# Changing a nanobody against a putative pre-16S rRNA nuclease

The target is a putative pre-16S rRNA nuclease from Caldanaerobacter subterraneus subsp. tengcongensis.

Target sequence: MRVLGLDVGDKTIGVAISDVSSTIAQGITTIRRKSFVEDVKAIEEIVKKYSVEKVVVGLPKNMNGSIGPQGEKVIKFGEKLREVLRIPVVFWDERLTTLQAERFLIEGVDMSRGKRKKVIDKLAATIILQSYLDSQKNS

Starting nanobody: EVQLVESGGGLVQAGGSLRLSCVASGIPISKVLVAWYRQPPGNERDWVATILGDHTVYADSVKGRFTVSRDNAKNTLYLQMNSLEPEDTATYYCWDDEHQIWGQGTLVTVSS

This is the structural model for those sequences.
């Protein structure tokens, strides 16, 4: 199944997609936010284009695990997206995403610390989706 | 086995109140994201509210009238519905995000 990963920010939505076997995530675009209706339409077009069967939404939390104003906005967005898309939408904790992303980059790619930080910042949606996909491979 | 069982639905007059329950088994409701949805007759499911930990987020259509609470000892989620309107008539479902499961639903009918 092909899975879509979203990093929902105030001004942009980062978008990543999986292969058909739900194994490897890759970033595909960044949506500049306009309105909820327009943002959802852009996501619907991607879902149709790639025959996406599930959406993973990164859920930002404070360091102590609580939900702040950004997390509230993301929950509202993801829940309304679930209404519109009619496919599964899953929230995924972004705090675990950073740790798993660092392991992925260290194990798979040899990269300077400065360049690694830049790659992590640019790949937020990919990191969210890859962390989710890896969690689903347990036995 | 993971299950969600809703109860507390029924017939109520407009302006009235009703409290729904969602009893979970096989999952500890205290640390998972759980939501209330509703399906009006002949329509699709609409989001009502979501709870994670002690934090609750409401759909605009119910904010100020509906309150979600949780009893962790009973592994139960509640939906207190006040100032009910005929437009609130629906089958109400609870939803567990981690396992992607629905309960069976409980019907609420609000008469004018």
């Amino acid at each position: 199944m092909r899975v879509l990963g979203l990093d929902v920010g105030d001004k942009t939505i980062g978008v990543a997609i999986s292969d058909v076997s739900s194994t490897i995530a890759q970033g595909i675009t960044t949506i500049r936010r306009k309105s909820f209706v327009e943002d959802v339409k852009a996501i619907e077009e991607i879902v149709k284009k790639y025959s996406v069967e599930k959406v993973v939404v990164g859920l930002p939390k404070n360091m102590n695990g609580s939900i702040g104003p950004q997390g509230e906005k993301v929950i509202k967005f993801g829940e309304k997206l679930r209404e519109v898309l009619r496919i599964p939408v899953v929230f995924w904790d972004e705090r675990l995403t950073t740790l798993q992303a660092e392991r992925f980059l260290i194990e798979g790619v040899d990269m300077s610390r400065g360049k690694r930080k830049k790659v992590i910042d640019k790949l937020a949606a990919t990191i969210i989706l890859q962390s989710y996909l890896d969690s689903q491979k347990n036995s | 086995e993971v299950q969600l069982v809703e109860s507390g639905g029924g017939l109520v007059q407009a302006g009235g109140s009703l409290r729904l329950s969602c009893v979970a088994s096989g999952i500890p409701i205290s640390k998972v994201l759980v939501a209330w949805y509703r399906q009006p007759p002949g329509n699709e499911r609409d989001w009502v509210a979501t709870i994670l930990g002690d934090h609750t987020v409401y759909a605009d259509s119910v904010k100020g009238r509906f309150t979600v609470s949780r009893d962790n000892a009973k592994n139960t989620l509640y939906l207190q519905m006040n100032s009910l309107e005929p437009e609130d008539t629906a089958t109400y479902y609870c939803w567990d995000d981690e396992h992607q499961i629905w309960g069976q639903g409980t019907l609420v009918t609000v008469s004018s």

The site spans a target helix carrying Glu72, Ile75, Lys76, Glu79, Arg82 and Glu83, a strand bearing Val89, Val90 and Phe91, and loops containing Lys61, Ile67 and Pro88. Numbering is sequential along each chain, with no antibody scheme, and residues are the nanobody's unless attributed to the target.

All structures and outcomes here are computed, and none was measured in a lab. Each mutant is built on and compared with the reference, the best design so far.

1. Asp97→Asn alters a CDR3 residue that forms a salt bridge with target Arg82 and a hydrogen bond to the backbone of target Phe91. The mutant ranks far higher and becomes the reference. Asn97 gives up the salt bridge, keeps the hydrogen bond and now also rests against target Phe91. A neutral amide is probably easier than a carboxylate to bury beside an aromatic ring.

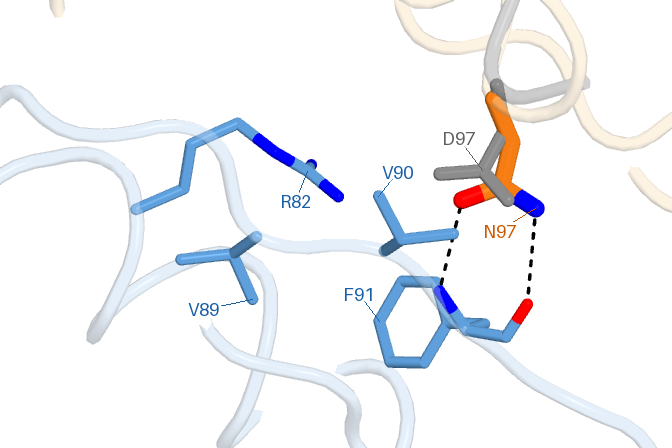
Asp97→Asn beside target Arg82 and Phe91, with the old side chain gray, the new one orange and target residues blue. Dashes in these pictures mark polar contacts in a single prediction; the text follows the consensus of the predictions, so the two can differ.

2. Leu33→Gly + Tyr58→Phe changes a CDR1 leucine lying against target Phe91 and a CDR2 tyrosine that grazes target Lys76. Computed binding goes down. Gly33 makes no lasting contact, while Phe58 remains marginal. Losing hydrophobic cover for target Phe91 is the likelier cause, and new contacts elsewhere with target Ile75, Pro88 and Val90 do not compensate.

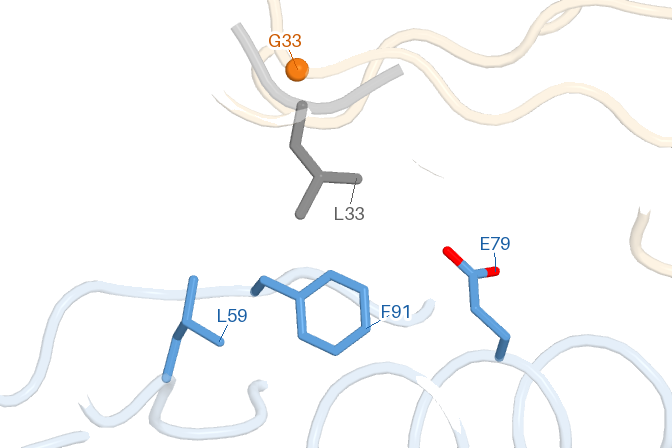
Leu33→Gly near target Leu59, Glu79 and Phe91.

3. Trp95→Ala + Gln100→Ile replaces CDR3 residues that lean on target Arg82 and Val90, respectively. The modelled interface deteriorates sharply, and the nanobody cannot be placed reliably. Alanine cannot offer arginine the broad face of an indole ring, which may explain this, although neither change is tested alone.

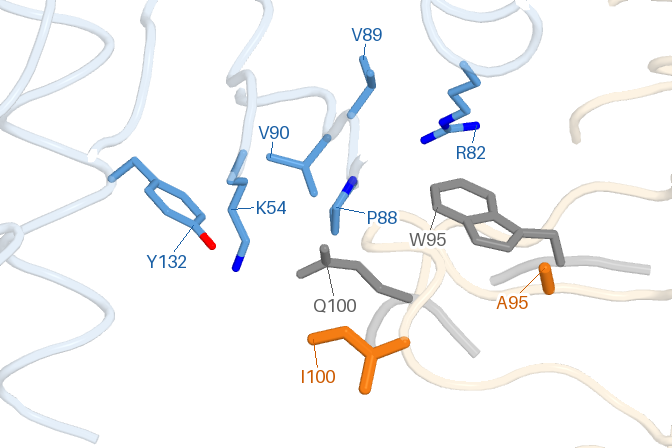
Trp95→Ala + Gln100→Ile near target Arg82, Pro88 and Val90.

4. Thr50→Ile + Tyr58→His alters CDR2, where Thr50 touches target Ile75 and hydrogen-bonds to target Glu79, and Tyr58 brushes target Lys76. The pair is predicted to impair binding severely. No dependable pose emerges, but isoleucine lacks the hydroxyl that served the glutamate, a plausible part of the cost.

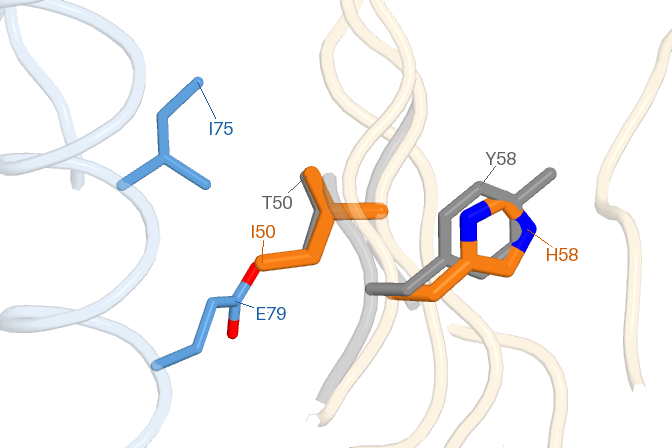
Thr50→Ile + Tyr58→His, laid onto the reference pose beside target Ile75 and Glu79.

5. Asn97→Gly removes the side chain of the residue that touches target Phe91 and hydrogen-bonds to its backbone. This mutant ranks far lower, with its placement uncertain. As a lone change, it shows that Asn97 matters to the prediction, presumably through its contacts and because glycine loosens the loop.

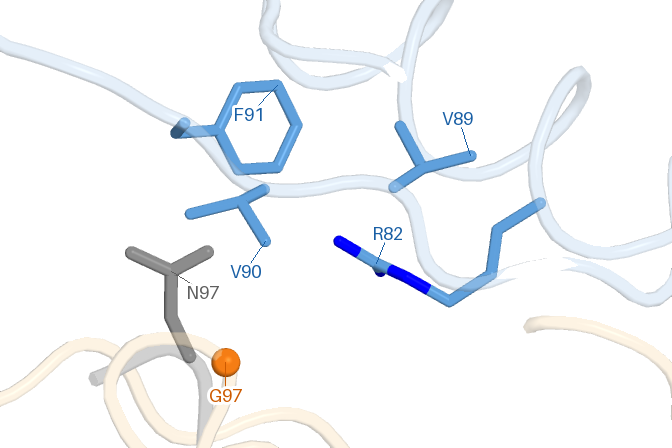
Asn97→Gly, overlaid on the reference pose near target Val90 and Phe91.

6. Thr50→Asn + Val57→Lys changes the hydrogen-bond partner of target Glu79 and a valine nestled among target Glu72, Ile75 and Lys76. Computed binding drops steeply, leaving no trustworthy pose. The new lysine may be repelled by target Lys76, or asparagine may fail to reproduce threonine's geometry.

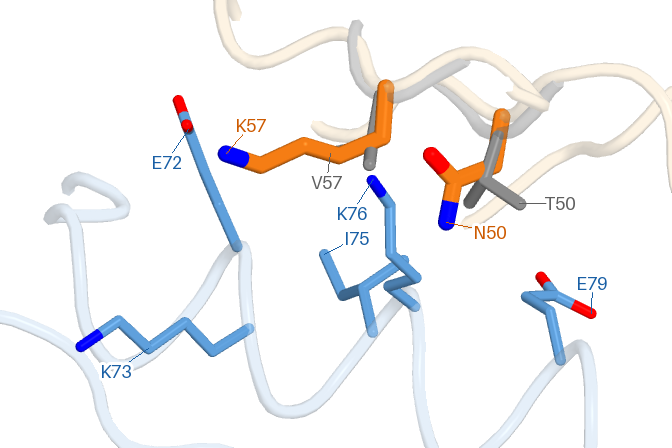
Thr50→Asn + Val57→Lys, superimposed on the reference pose near target Glu72, Lys76 and Glu79.

7. Leu52→Val + His55→Thr shrinks two CDR2 residues that both contact target Ile67. The mutant is predicted to bind more tightly and is carried forward. Both new residues keep that contact, and Thr55 also meets target Glu72, though Tyr37 stops packing against target Arg82. Compact, branched side chains may fit this loop better, but the credit belongs to the pair.

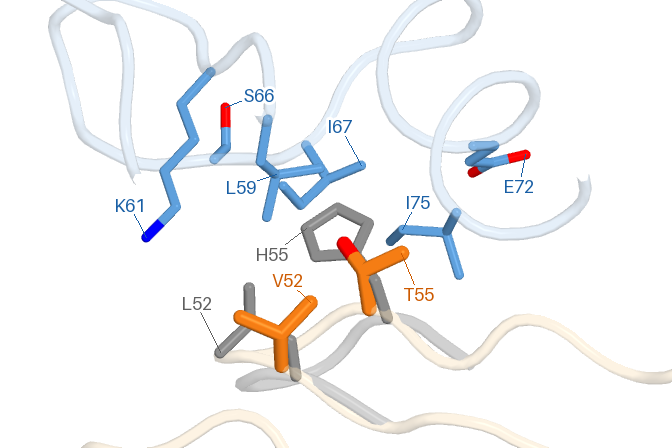
Leu52→Val + His55→Thr beside target Ile67, Glu72 and Ile75.

8. Val34→Met lengthens a CDR1 residue with no persistent target contact. Computed binding is essentially unchanged, so the reference stays. Met34 does not engage the target either, which probably accounts for the indifference.

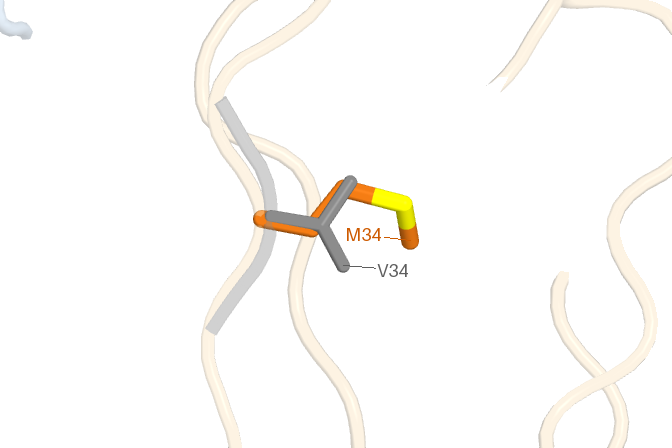
Val34→Met, with no target residue close enough to draw.

9. Ala35→Ser + Val52→Pro + Tyr58→Ser + Gln100→Asn spans all three CDRs. Val52 and Gln100 sit against target Ile67 and Val90, while Ala35 and Tyr58 skim target Glu79 and Lys76. The mutant ranks much lower and has no credible pose. Proline may distort CDR2, but any of these changes could contribute.

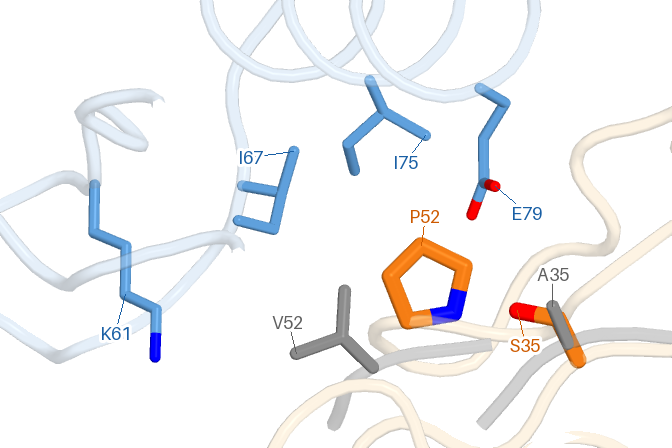
Ala35→Ser + Val52→Pro, laid onto the reference pose near target Ile67 and Glu79.

10. Asp54→Glu extends a CDR2 acid that makes no stable contact with the target. The mutant ranks about level and is not kept. Glu54 likewise finds no partner, so the same charge on a longer arm seems to matter little.

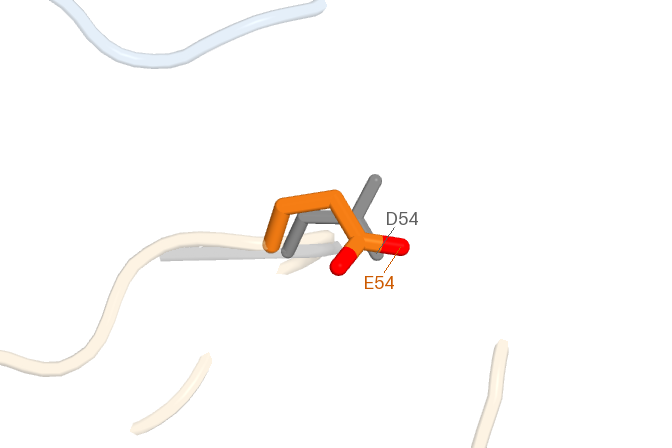
Asp54→Glu, with no target residue within drawing distance.

11. Gly53→Asp + Thr55→Glu + Val57→Ile + Gln100→Lys changes a noncontacting glycine, the threonine on target Ile67 and Glu72, the valine on the target helix and the glutamine on target Val90. Predicted binding is far weaker, and the pose is unresolved. Glu55 might repel target Glu72, or Ile57 might crowd the helix.

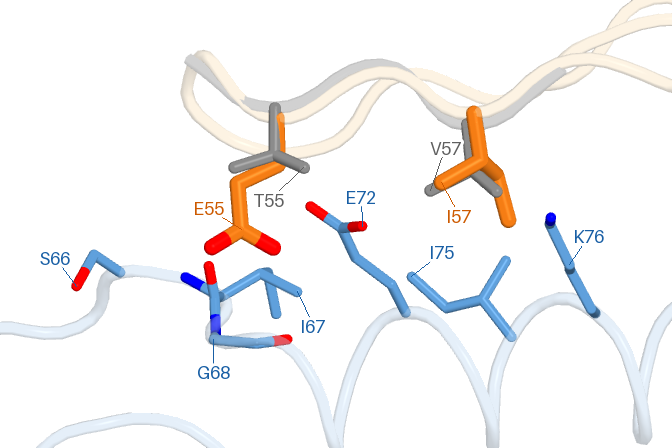
Thr55→Glu + Val57→Ile, overlaid on the reference pose near target Ile67, Glu72 and Lys76.

12. Val32→His + Leu33→Ile alters a residue without steady contacts and its neighbor on target Phe91. Computed binding holds roughly level, and the reference stands. Ile33 still covers that ring, while Val52 gains contact with target Ile75. An aliphatic side chain of similar size apparently does leucine's job.

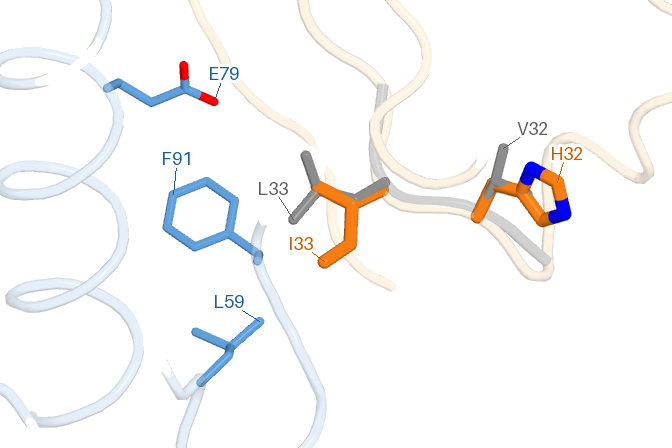
Val32→His + Leu33→Ile with target Leu59, Glu79 and Phe91.

13. Leu33→His + Asn97→Arg replaces both residues lying against target Phe91. The modelled interface deteriorates badly, with no reliable placement. Histidine is more polar than leucine, and arginine brings bulk and positive charge near target Arg82, so either could be responsible.

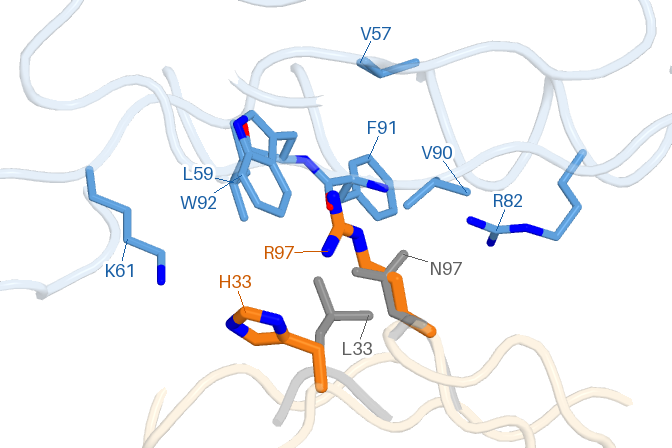
Leu33→His + Asn97→Arg, superimposed on the reference pose near target Arg82 and Phe91.

14. Leu33→Phe + Thr50→Ser + Asn97→Gly + Gln100→Glu changes the partners of target Phe91, Ile75, Glu79 and Val90. It ranks far below the reference, and its contacts cannot be read with confidence. Gly97 was very damaging alone and may suffice here, so little can be learned about the other changes.

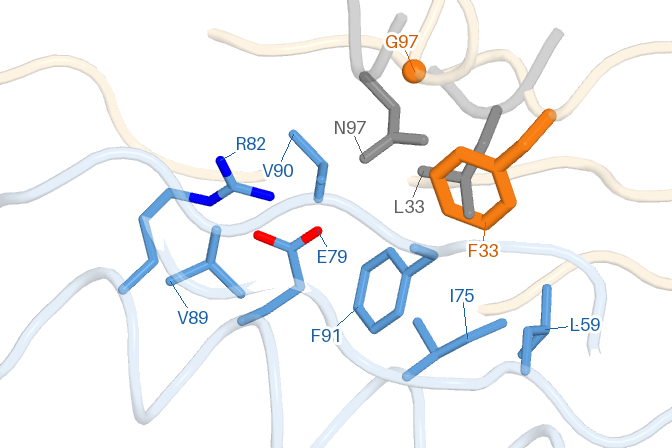
Leu33→Phe + Asn97→Gly near target Glu79, Arg82 and Phe91.

15. Thr50→Leu + Tyr58→Thr swaps the threonine against target Ile75 and Glu79 and the tyrosine at the fringe of target Lys76. Computed binding falls heavily, without a convincing pose. Leucine cannot supply threonine's side-chain hydrogen bond, though Tyr58 could also matter by supporting CDR2.

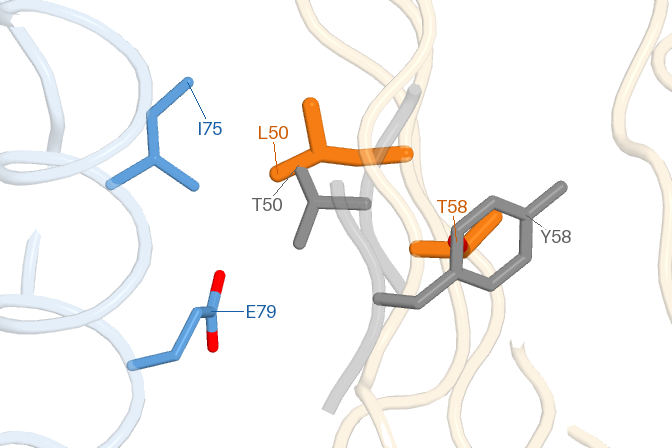
Thr50→Leu + Tyr58→Thr with target Ile75 and Glu79.

16. Val32→His + Val34→Met + Gly53→Asp + Gln100→Ala changes three residues without lasting contacts and the glutamine resting on target Val90. The set is predicted to improve binding and becomes the reference. Asp53 forms a salt bridge with target Lys61, Ala100 only grazes target Pro88 and Val90, and His32 and Met34 remain unengaged. Tyr37 and Trp102 now press against target Arg82 and Asn97 reaches target Val90, while Thr55 leaves target Glu72. The new charge pair and room freed by alanine are plausible contributors, but neither is isolated.

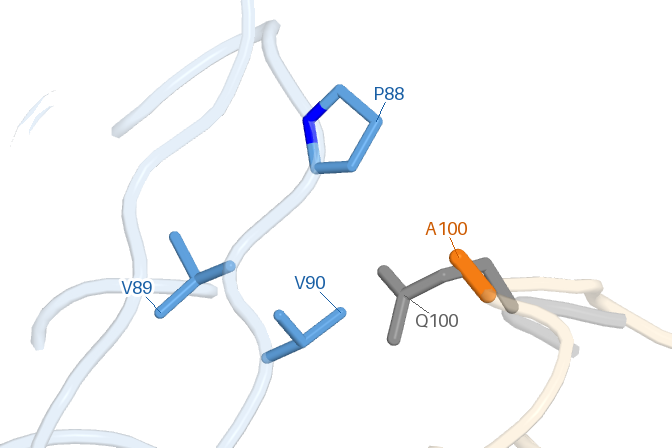
Gln100→Ala beside target Pro88, Val89 and Val90.

17. Ala35→Arg enlarges a CDR1 residue that only just reaches target Glu79. The mutant is predicted to bind much more weakly. Arg35 gains a salt bridge with target Glu79, a hydrogen bond to the backbone of target Val89 and contact with target Phe91, and Arg45 adds a backbone hydrogen bond with target Arg82. However, Tyr37 loses hydrogen bonds to target Arg82 and the backbone of target Glu79, and Trp47 loses its backbone hydrogen bond with target Glu83. The bulky arginine probably wins its contacts by displacing the framework.

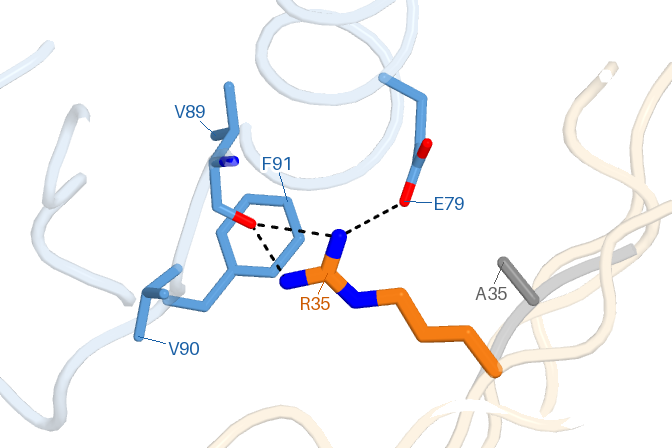
Ala35→Arg near target Glu79, Val89 and Phe91.

The best design is mutant 16, which ranks far higher than the start and has a confidently predicted interface. It carries Val32→His + Val34→Met + Leu52→Val + Gly53→Asp + His55→Thr + Asp97→Asn + Gln100→Ala.

Final nanobody: EVQLVESGGGLVQAGGSLRLSCVASGIPISKHLMAWYRQPPGNERDWVATIVDDTTVYADSVKGRFTVSRDNAKNTLYLQMNSLEPEDTATYYCWDNEHAIWGQGTLVTVSS

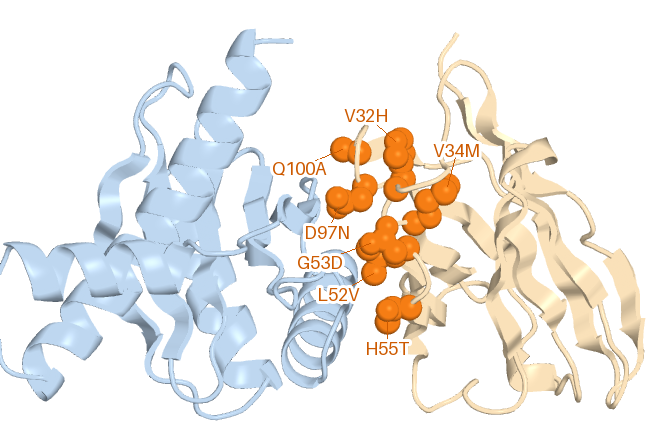
The final complex, with the target pale blue, the nanobody pale orange and side chains that differ from the start as orange spheres.

At the target's strand, the predictions most clearly favor a neutral amide at position 97, bonded to the backbone of target Phe91, with leucine or isoleucine at 33 against the ring. Along the target's helix, they favor keeping Thr50 with its hydroxyl, compact Val57 and aromatic Trp95, although this evidence comes from combined changes. Framework Tyr37 and Trp47 also grip that helix in the model, and a small residue at 35 appears to leave them undisturbed.

Toward the edges, the favored combinations place compact Val52 and Thr55 on target Ile67, an acid at 53 beside target Lys61 and alanine at 100. Positions 32, 34 and 54 tolerate the changes tried. The predictions argue against glycine at 97 and arginine at 35, and more tentatively against losing the aliphatic side chain at 33, putting proline at 52 or adding charge at 55 or 57.